How do you grip a protein surface where oily side chains are interspersed with amides and charges? That is the problem posed by this largely helical site on MarR, a DNA-binding transcriptional repressor from Oceanospirillales. A binder has to cover the hydrocarbon while leaving each polar group either a partner or access to water.

The target sequence: MENNLYFLLNTAQQTLFRQVDQQALQLVGVSAAQITALHHLQSMNGCMQADLGDALGLGKAATSGMVSRLEKNGLVKRLPSPTDGRGYKLMLTEDGEKAIVRSRPLLNQLNVILEDGFKESELVVIRRFMHTVVDKLTAE

The starting design, a 64-residue minibinder: SDEDVLEAIEWLLTLLGKMIEIIERLRRRVEEGDEEAREKLEEAEEAFRELIDFILEIIKERLS

All structures and binding changes here are computed predictions, not lab measurements. Each step introduces mutations into the parent, meaning the best binder so far.

## Step 1: M19F and I58Y

What M19F and I58Y do, basically, is sharply reduce predicted binding. In the parent, Met19 rests against target Gln109 and Val112, and Ile58 against target Leu27. Rigid rings may crowd these spots, but the variant has no reliable pose to confirm it.

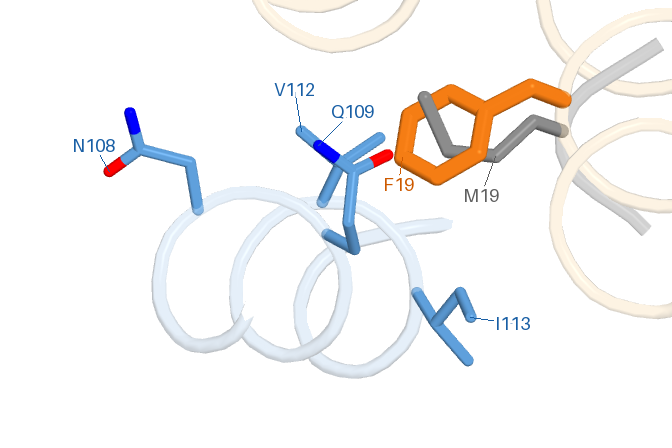
M19F beside target Gln109 and Val112, with the old side chain gray, the new one orange and target residues blue. Here and below, any dashes link polar atoms that lie close in one sampled model; some don't hold up in repeat predictions, and the text doesn't count them.

## Step 2: A8I, I22L, R25A and K40W

The variant with A8I, I22L, R25A and K40W is predicted to bind much less tightly than the parent. Its placement is uncertain. Besides reshaping two packing residues, it removes the charges that pair with target Asp116, Glu115 and Glu120, a plausible cost.

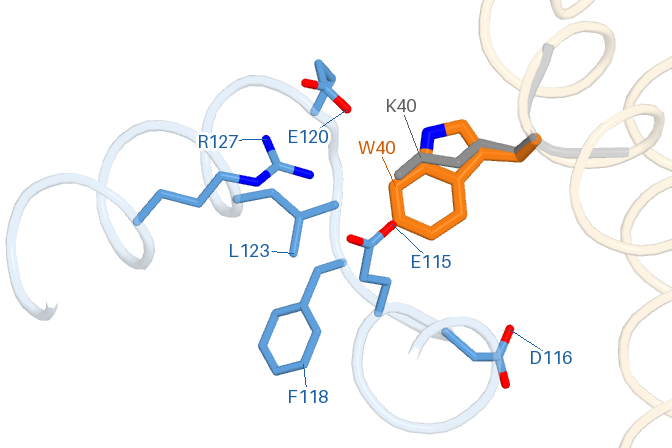
K40W near target Glu115 and Glu120, with the variant laid onto the earlier design's pose.

## Step 3: R25D and E61W

Let's talk about R25D and E61W. Together they badly hurt modelled binding. The parent's Arg25 forms a salt bridge with target Asp116, and its Glu61 with target Arg102. No dependable pose emerges, but neither replacement supplies the matching charge, and aspartate could repel Asp116.

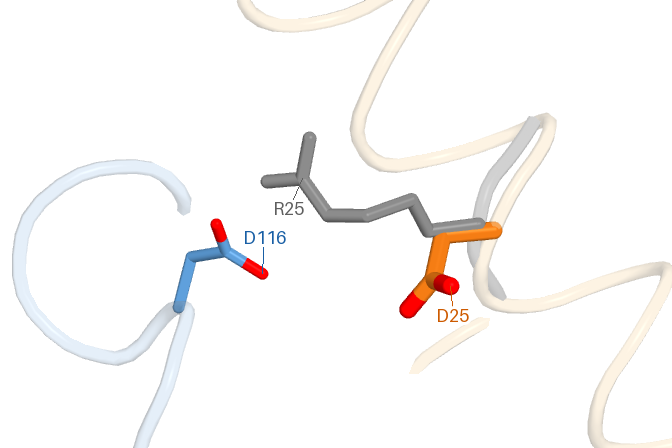
R25D beside target Asp116.

## Step 4: R25N and E61F

Once R25N and E61F are in the sequence, expected affinity is lower. Both salt bridges disappear, neither new side chain finds a steady partner, and binder Ala8 loses its packing against target Gln23. The milder penalty than in step 3 may reflect asparagine's neutrality, though position 61 differs too.

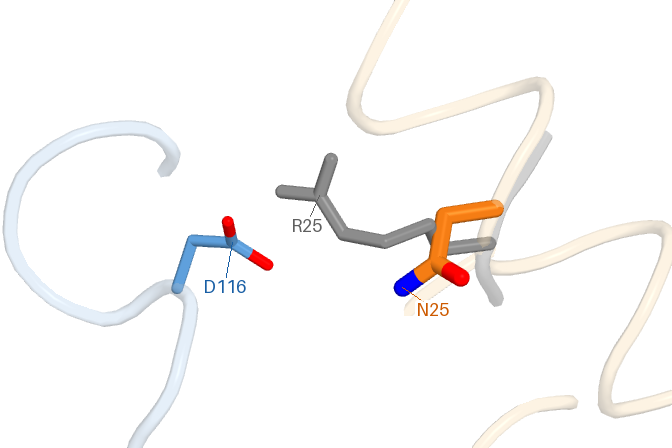
R25N beside target Asp116.

## Step 5: I22M and R25H

It seems that I22M and R25H are strongly unfavorable to predicted binding. The parent's Ile22 nestles against target Val112, Ile113 and Asp116. The new geometry is unresolved, but methionine is floppier, and a short, mostly neutral histidine probably cannot replace arginine's salt bridge.

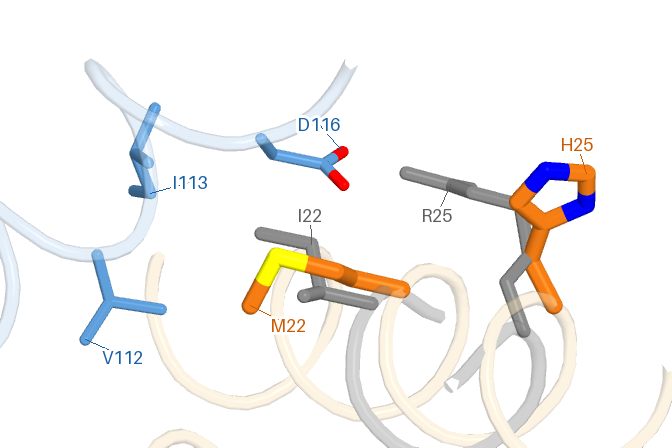
I22M and R25H with target Val112, Ile113 and Asp116.

## Step 6: E36Y and K40Y

The net effect of E36Y and K40Y is weaker computed binding, with no trustworthy pose. The parent's Glu36 only grazes target Glu120, whereas its Lys40 pairs with target Glu115 and Glu120, so the lost positive charge is the likelier cause.

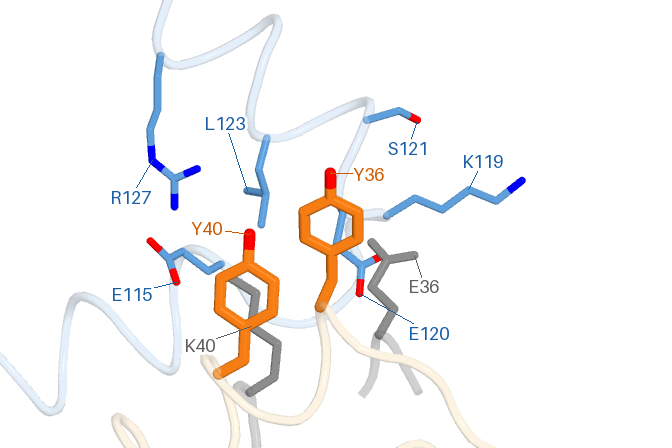
K40Y and E36Y near target Glu115, Glu120 and Arg127.

## Step 7: E7L, A8L, I58M and E61A

The complex carrying E7L, A8L, I58M and E61A is predicted to be far weaker than the parent's, and its arrangement is unclear. Binder Ala8 lies against target Gln23 and Leu27, where leucine may not fit. Alanine at 61 also forfeits the charge facing target Arg102.

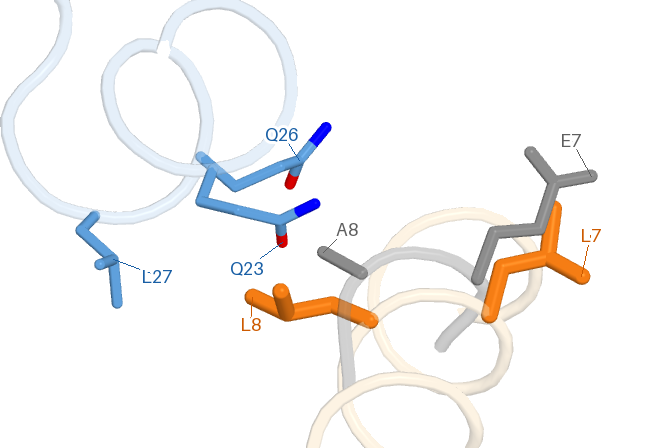
A8L and E7L near target Gln23, Gln26 and Leu27.

## Step 8: S1T and I22V

Consider S1T and I22V. They hurt predicted binding and leave the pose in doubt. The parent's Ser1 hardly reaches target Gln26, so suspicion falls on position 22, where valine offers one carbon fewer to target Val112 and Ile113.

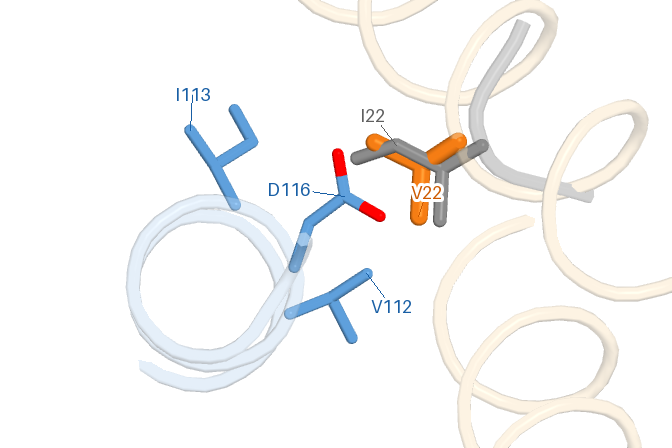
I22V with target Val112, Ile113 and Asp116.

## Step 9: S1D, A47Q, E50I and I58A

With S1D, A47Q, E50I and I58A in place, expected affinity is much lower. Isoleucine cannot reproduce binder Glu50's hydrogen bond to target Asn108, glutamine may crowd that same residue, and alanine offers target Leu27 little cover. Without a credible pose, these remain guesses.

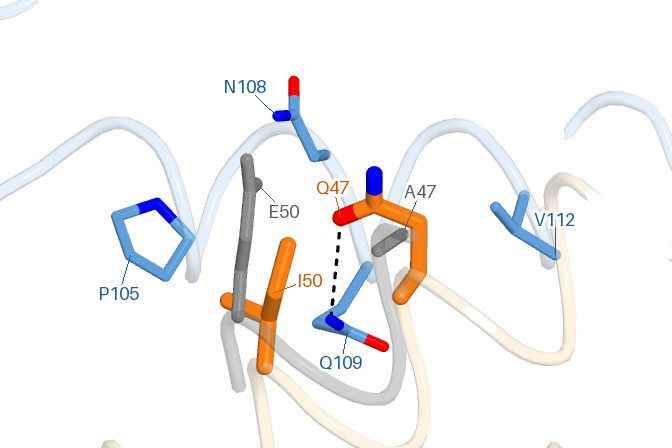
A47Q and E50I near target Asn108 and Gln109.

## Step 10: E36K and K40L

E36K and K40L appear highly unfavorable to modelled binding. Leucine cannot keep binder Lys40's salt bridges to target Glu115 and Glu120. A lysine one helical turn away apparently fails to compensate, although its location in the complex is uncertain.

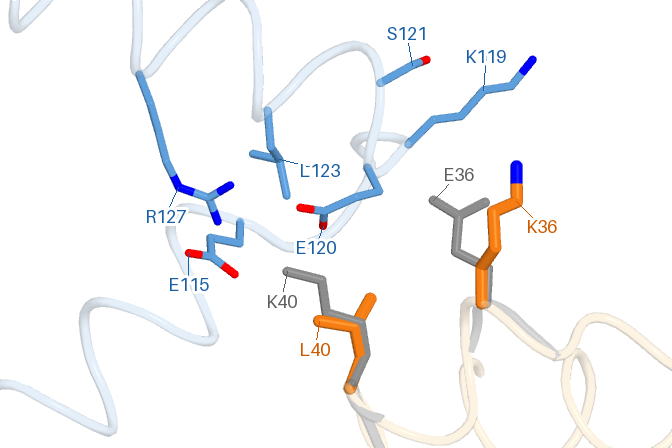
K40L and E36K near target Glu115 and Glu120, with the variant superimposed on the earlier design's pose.

## Step 11: F54D and E61Y

What F54D and E61Y do is cut predicted binding steeply. The parent's Phe54 covers target Leu27 and Pro105, a nonpolar patch that should suit a carboxylate poorly, and tyrosine lacks the charge to pair with target Arg102. The variant cannot be placed reliably, and the starting design is still the parent.

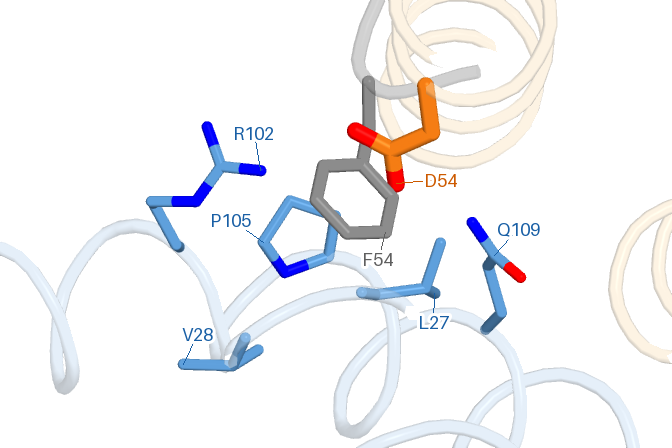
F54D near target Leu27, Arg102 and Pro105.

## Step 12: M19A and I58V

The M19A and I58V variant is predicted to bind more tightly than the parent. Where binder Met19 presses on target Gln109 and Val112, Ala19 merely brushes Gln109, while Val58 keeps isoleucine's contact with target Leu27. Binder Ala8 and Leu15 lose their packing on target Gln23 and Gln109, respectively.

These contacts don't explain the gain, though less bulk near the polar Gln109 may help the helices settle. Both mutations are carried forward.

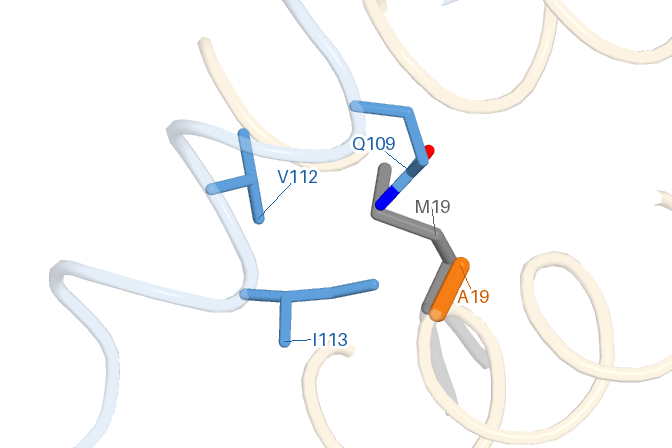
M19A with target Gln109, Val112 and Ile113.

## Step 13: R25L, K40H, E50R and R62M

Now take R25L, K40H, E50R and R62M. They severely weaken computed binding, and no clear pose results. In this parent, Arg25 pairs with target Asp116, while Lys40 and Glu50 hydrogen-bond to the target's Phe118 backbone and Asn108. Disturbing these polar links together probably costs too much.

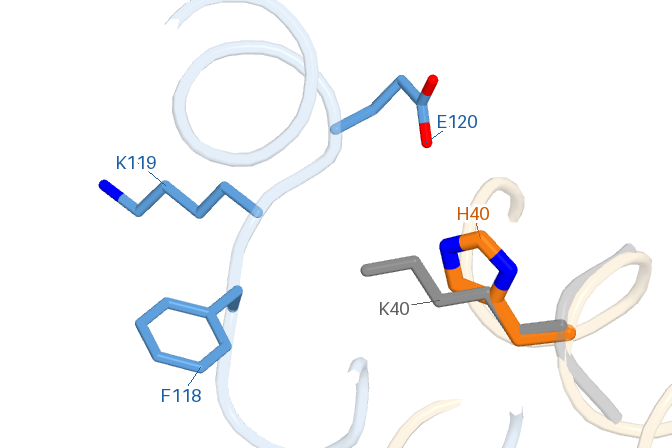
K40H near target Phe118, Lys119 and Glu120, with the variant laid onto the earlier design's pose.

## Step 14: V5I, E43D, A47I and F48L

Once V5I, E43D, A47I and F48L are in, predicted affinity is far lower. Binder Ile47 extends alanine's contact with target Gln109 to Asn108 and Val112. Positions 5 and 48 still only skim the target, and Asp43 has no steady partner. The contacts give no clear cause, though isoleucine might wedge the surfaces apart.

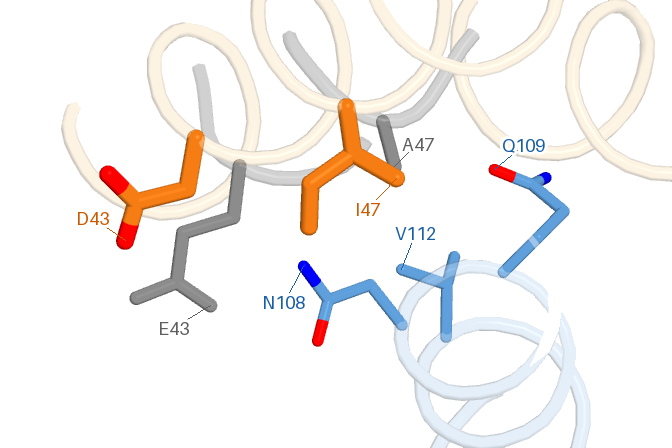
A47I and E43D with target Asn108, Gln109 and Val112.

## Step 15: D2K, E24R, E43K and F48N

It seems that D2K, E24R, E43K and F48N are favorable to predicted binding. Binder Phe48 scarcely meets target Gln109, but Asn48 hydrogen-bonds to it. E43K removes a negative charge near target Glu115, leaving a lysine that grazes target Val112. Positions 2 and 24 remain without steady contacts, while binder Ala8 and Leu51 gain packing on target Gln23 and Pro105, respectively.

Amide pairing and reduced repulsion are plausible reasons, though neither is tested alone. All four mutations join the parent.

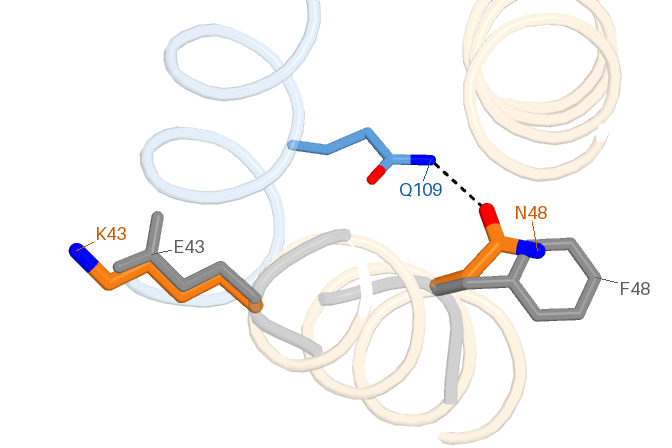
E43K and F48N with target Gln109.

## Step 16: F54Y and V58N

What F54Y and V58N do is greatly reduce modelled binding. Binder Tyr54 keeps phenylalanine's packing and adds a hydrogen bond to the backbone of target Leu27, but Asn58 nearly loses valine's contact with that leucine. Losing hydrophobic cover may outweigh the new bond.

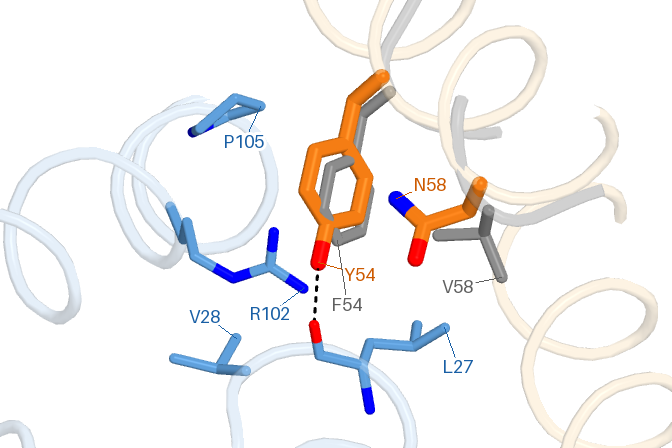
F54Y and V58N near target Leu27, Arg102 and Pro105.

## Step 17: D4E, E21R, E39R and L51Q

The complex with D4E, E21R, E39R and L51Q is predicted to hold less tightly than the parent's. Positions 4 and 21 behave as before, binder Arg39 gains a salt bridge to target Glu120, and Gln51 adds a hydrogen bond to target Gln109 while retaining leucine's packing. These gains leave the decline unexplained, though burying glutamine may carry a desolvation cost.

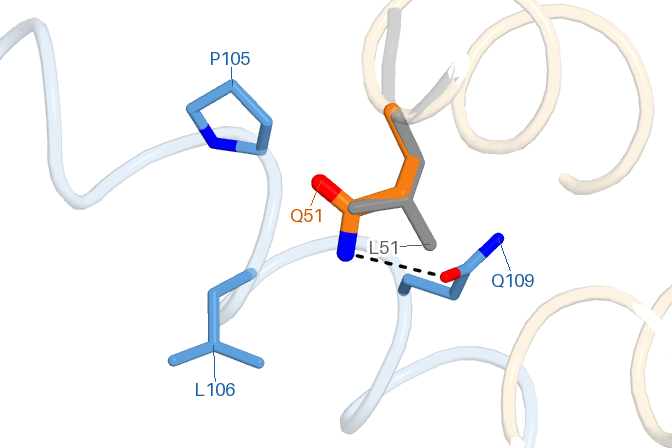
L51Q with target Pro105, Leu106 and Gln109.

## Step 18: L12V and E50Q

Let's look at L12V and E50Q. They leave predicted binding about the same. Binder Val12 still reaches target Leu27, Gln50 rests on target Pro105 where glutamate only brushes it, and binder Trp11 picks up target Val20. Both mutations look tolerated, but neither is kept.

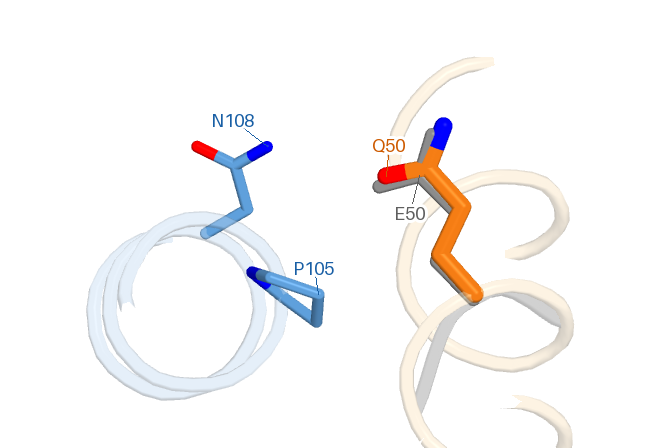
E50Q beside target Pro105 and Asn108.

## Step 19: E36P and F54V

With E36P and F54V in the sequence, expected affinity is lower. Proline loses binder Glu36's hydrogen bond to the backbone of target Glu120. Valine still touches target Leu27 and Pro105 but, unlike phenylalanine, misses Arg102. The binder's first helix also loses some packing, and a new salt bridge from binder Glu57 to target Arg102 apparently cannot compensate.

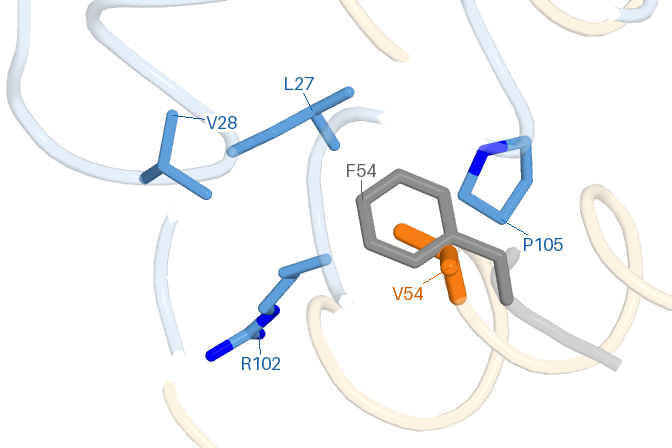
F54V near target Leu27, Arg102 and Pro105.

## The resulting design

The best design comes from step 15 and carries D2K, M19A, E24R, E43K, F48N and I58V. It is predicted to bind far better than the start, with a confidently modelled interface.

Its sequence: SKEDVLEAIEWLLTLLGKAIEIIRRLRRRVEEGDEEAREKLEKAEEANRELIDFILEVIKERLS

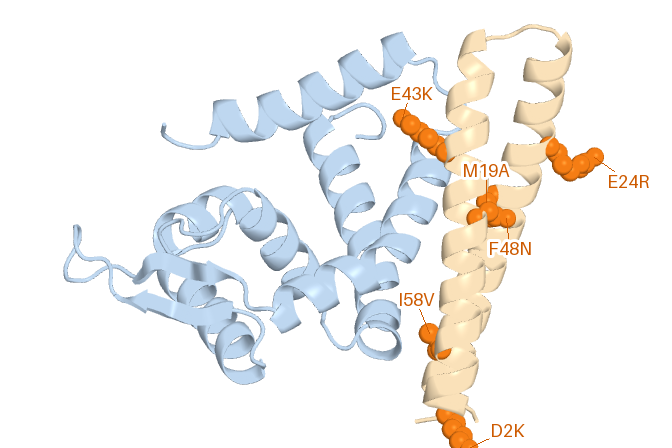
The final complex, with the target pale blue, the binder pale orange and side chains that differ from the start as orange spheres.

## What this target wants

The predictions favor hydrophobic cover over two areas. Binder Ala8, Leu12, Phe54 and Val58 surround target Leu27, with Leu51 nearby on target Pro105. Binder Leu15, Ile22 and Ala44 cover the target's Leu110, Val112 and Ile113 patch. Between them, binder Trp11 combines broad packing with a hydrogen bond to target Gln19.

They also favor matched polar partners: binder Arg25 for target Asp116, Glu61 for target Arg102, Lys40 for the target's Phe118 backbone, and Asn48 for target Gln109. A small residue at binder position 19 and a lysine in place of the acid at 43 accompany the gains.

Because mutations always come in groups, individual preferences are inferences. Still, the predictions argue against adding bulk at binder positions 8, 19 and 47, reshaping 22 or 54, stripping the charges from 25, 40 and 61, or making 51 and 58 polar, even when a new hydrogen bond appears.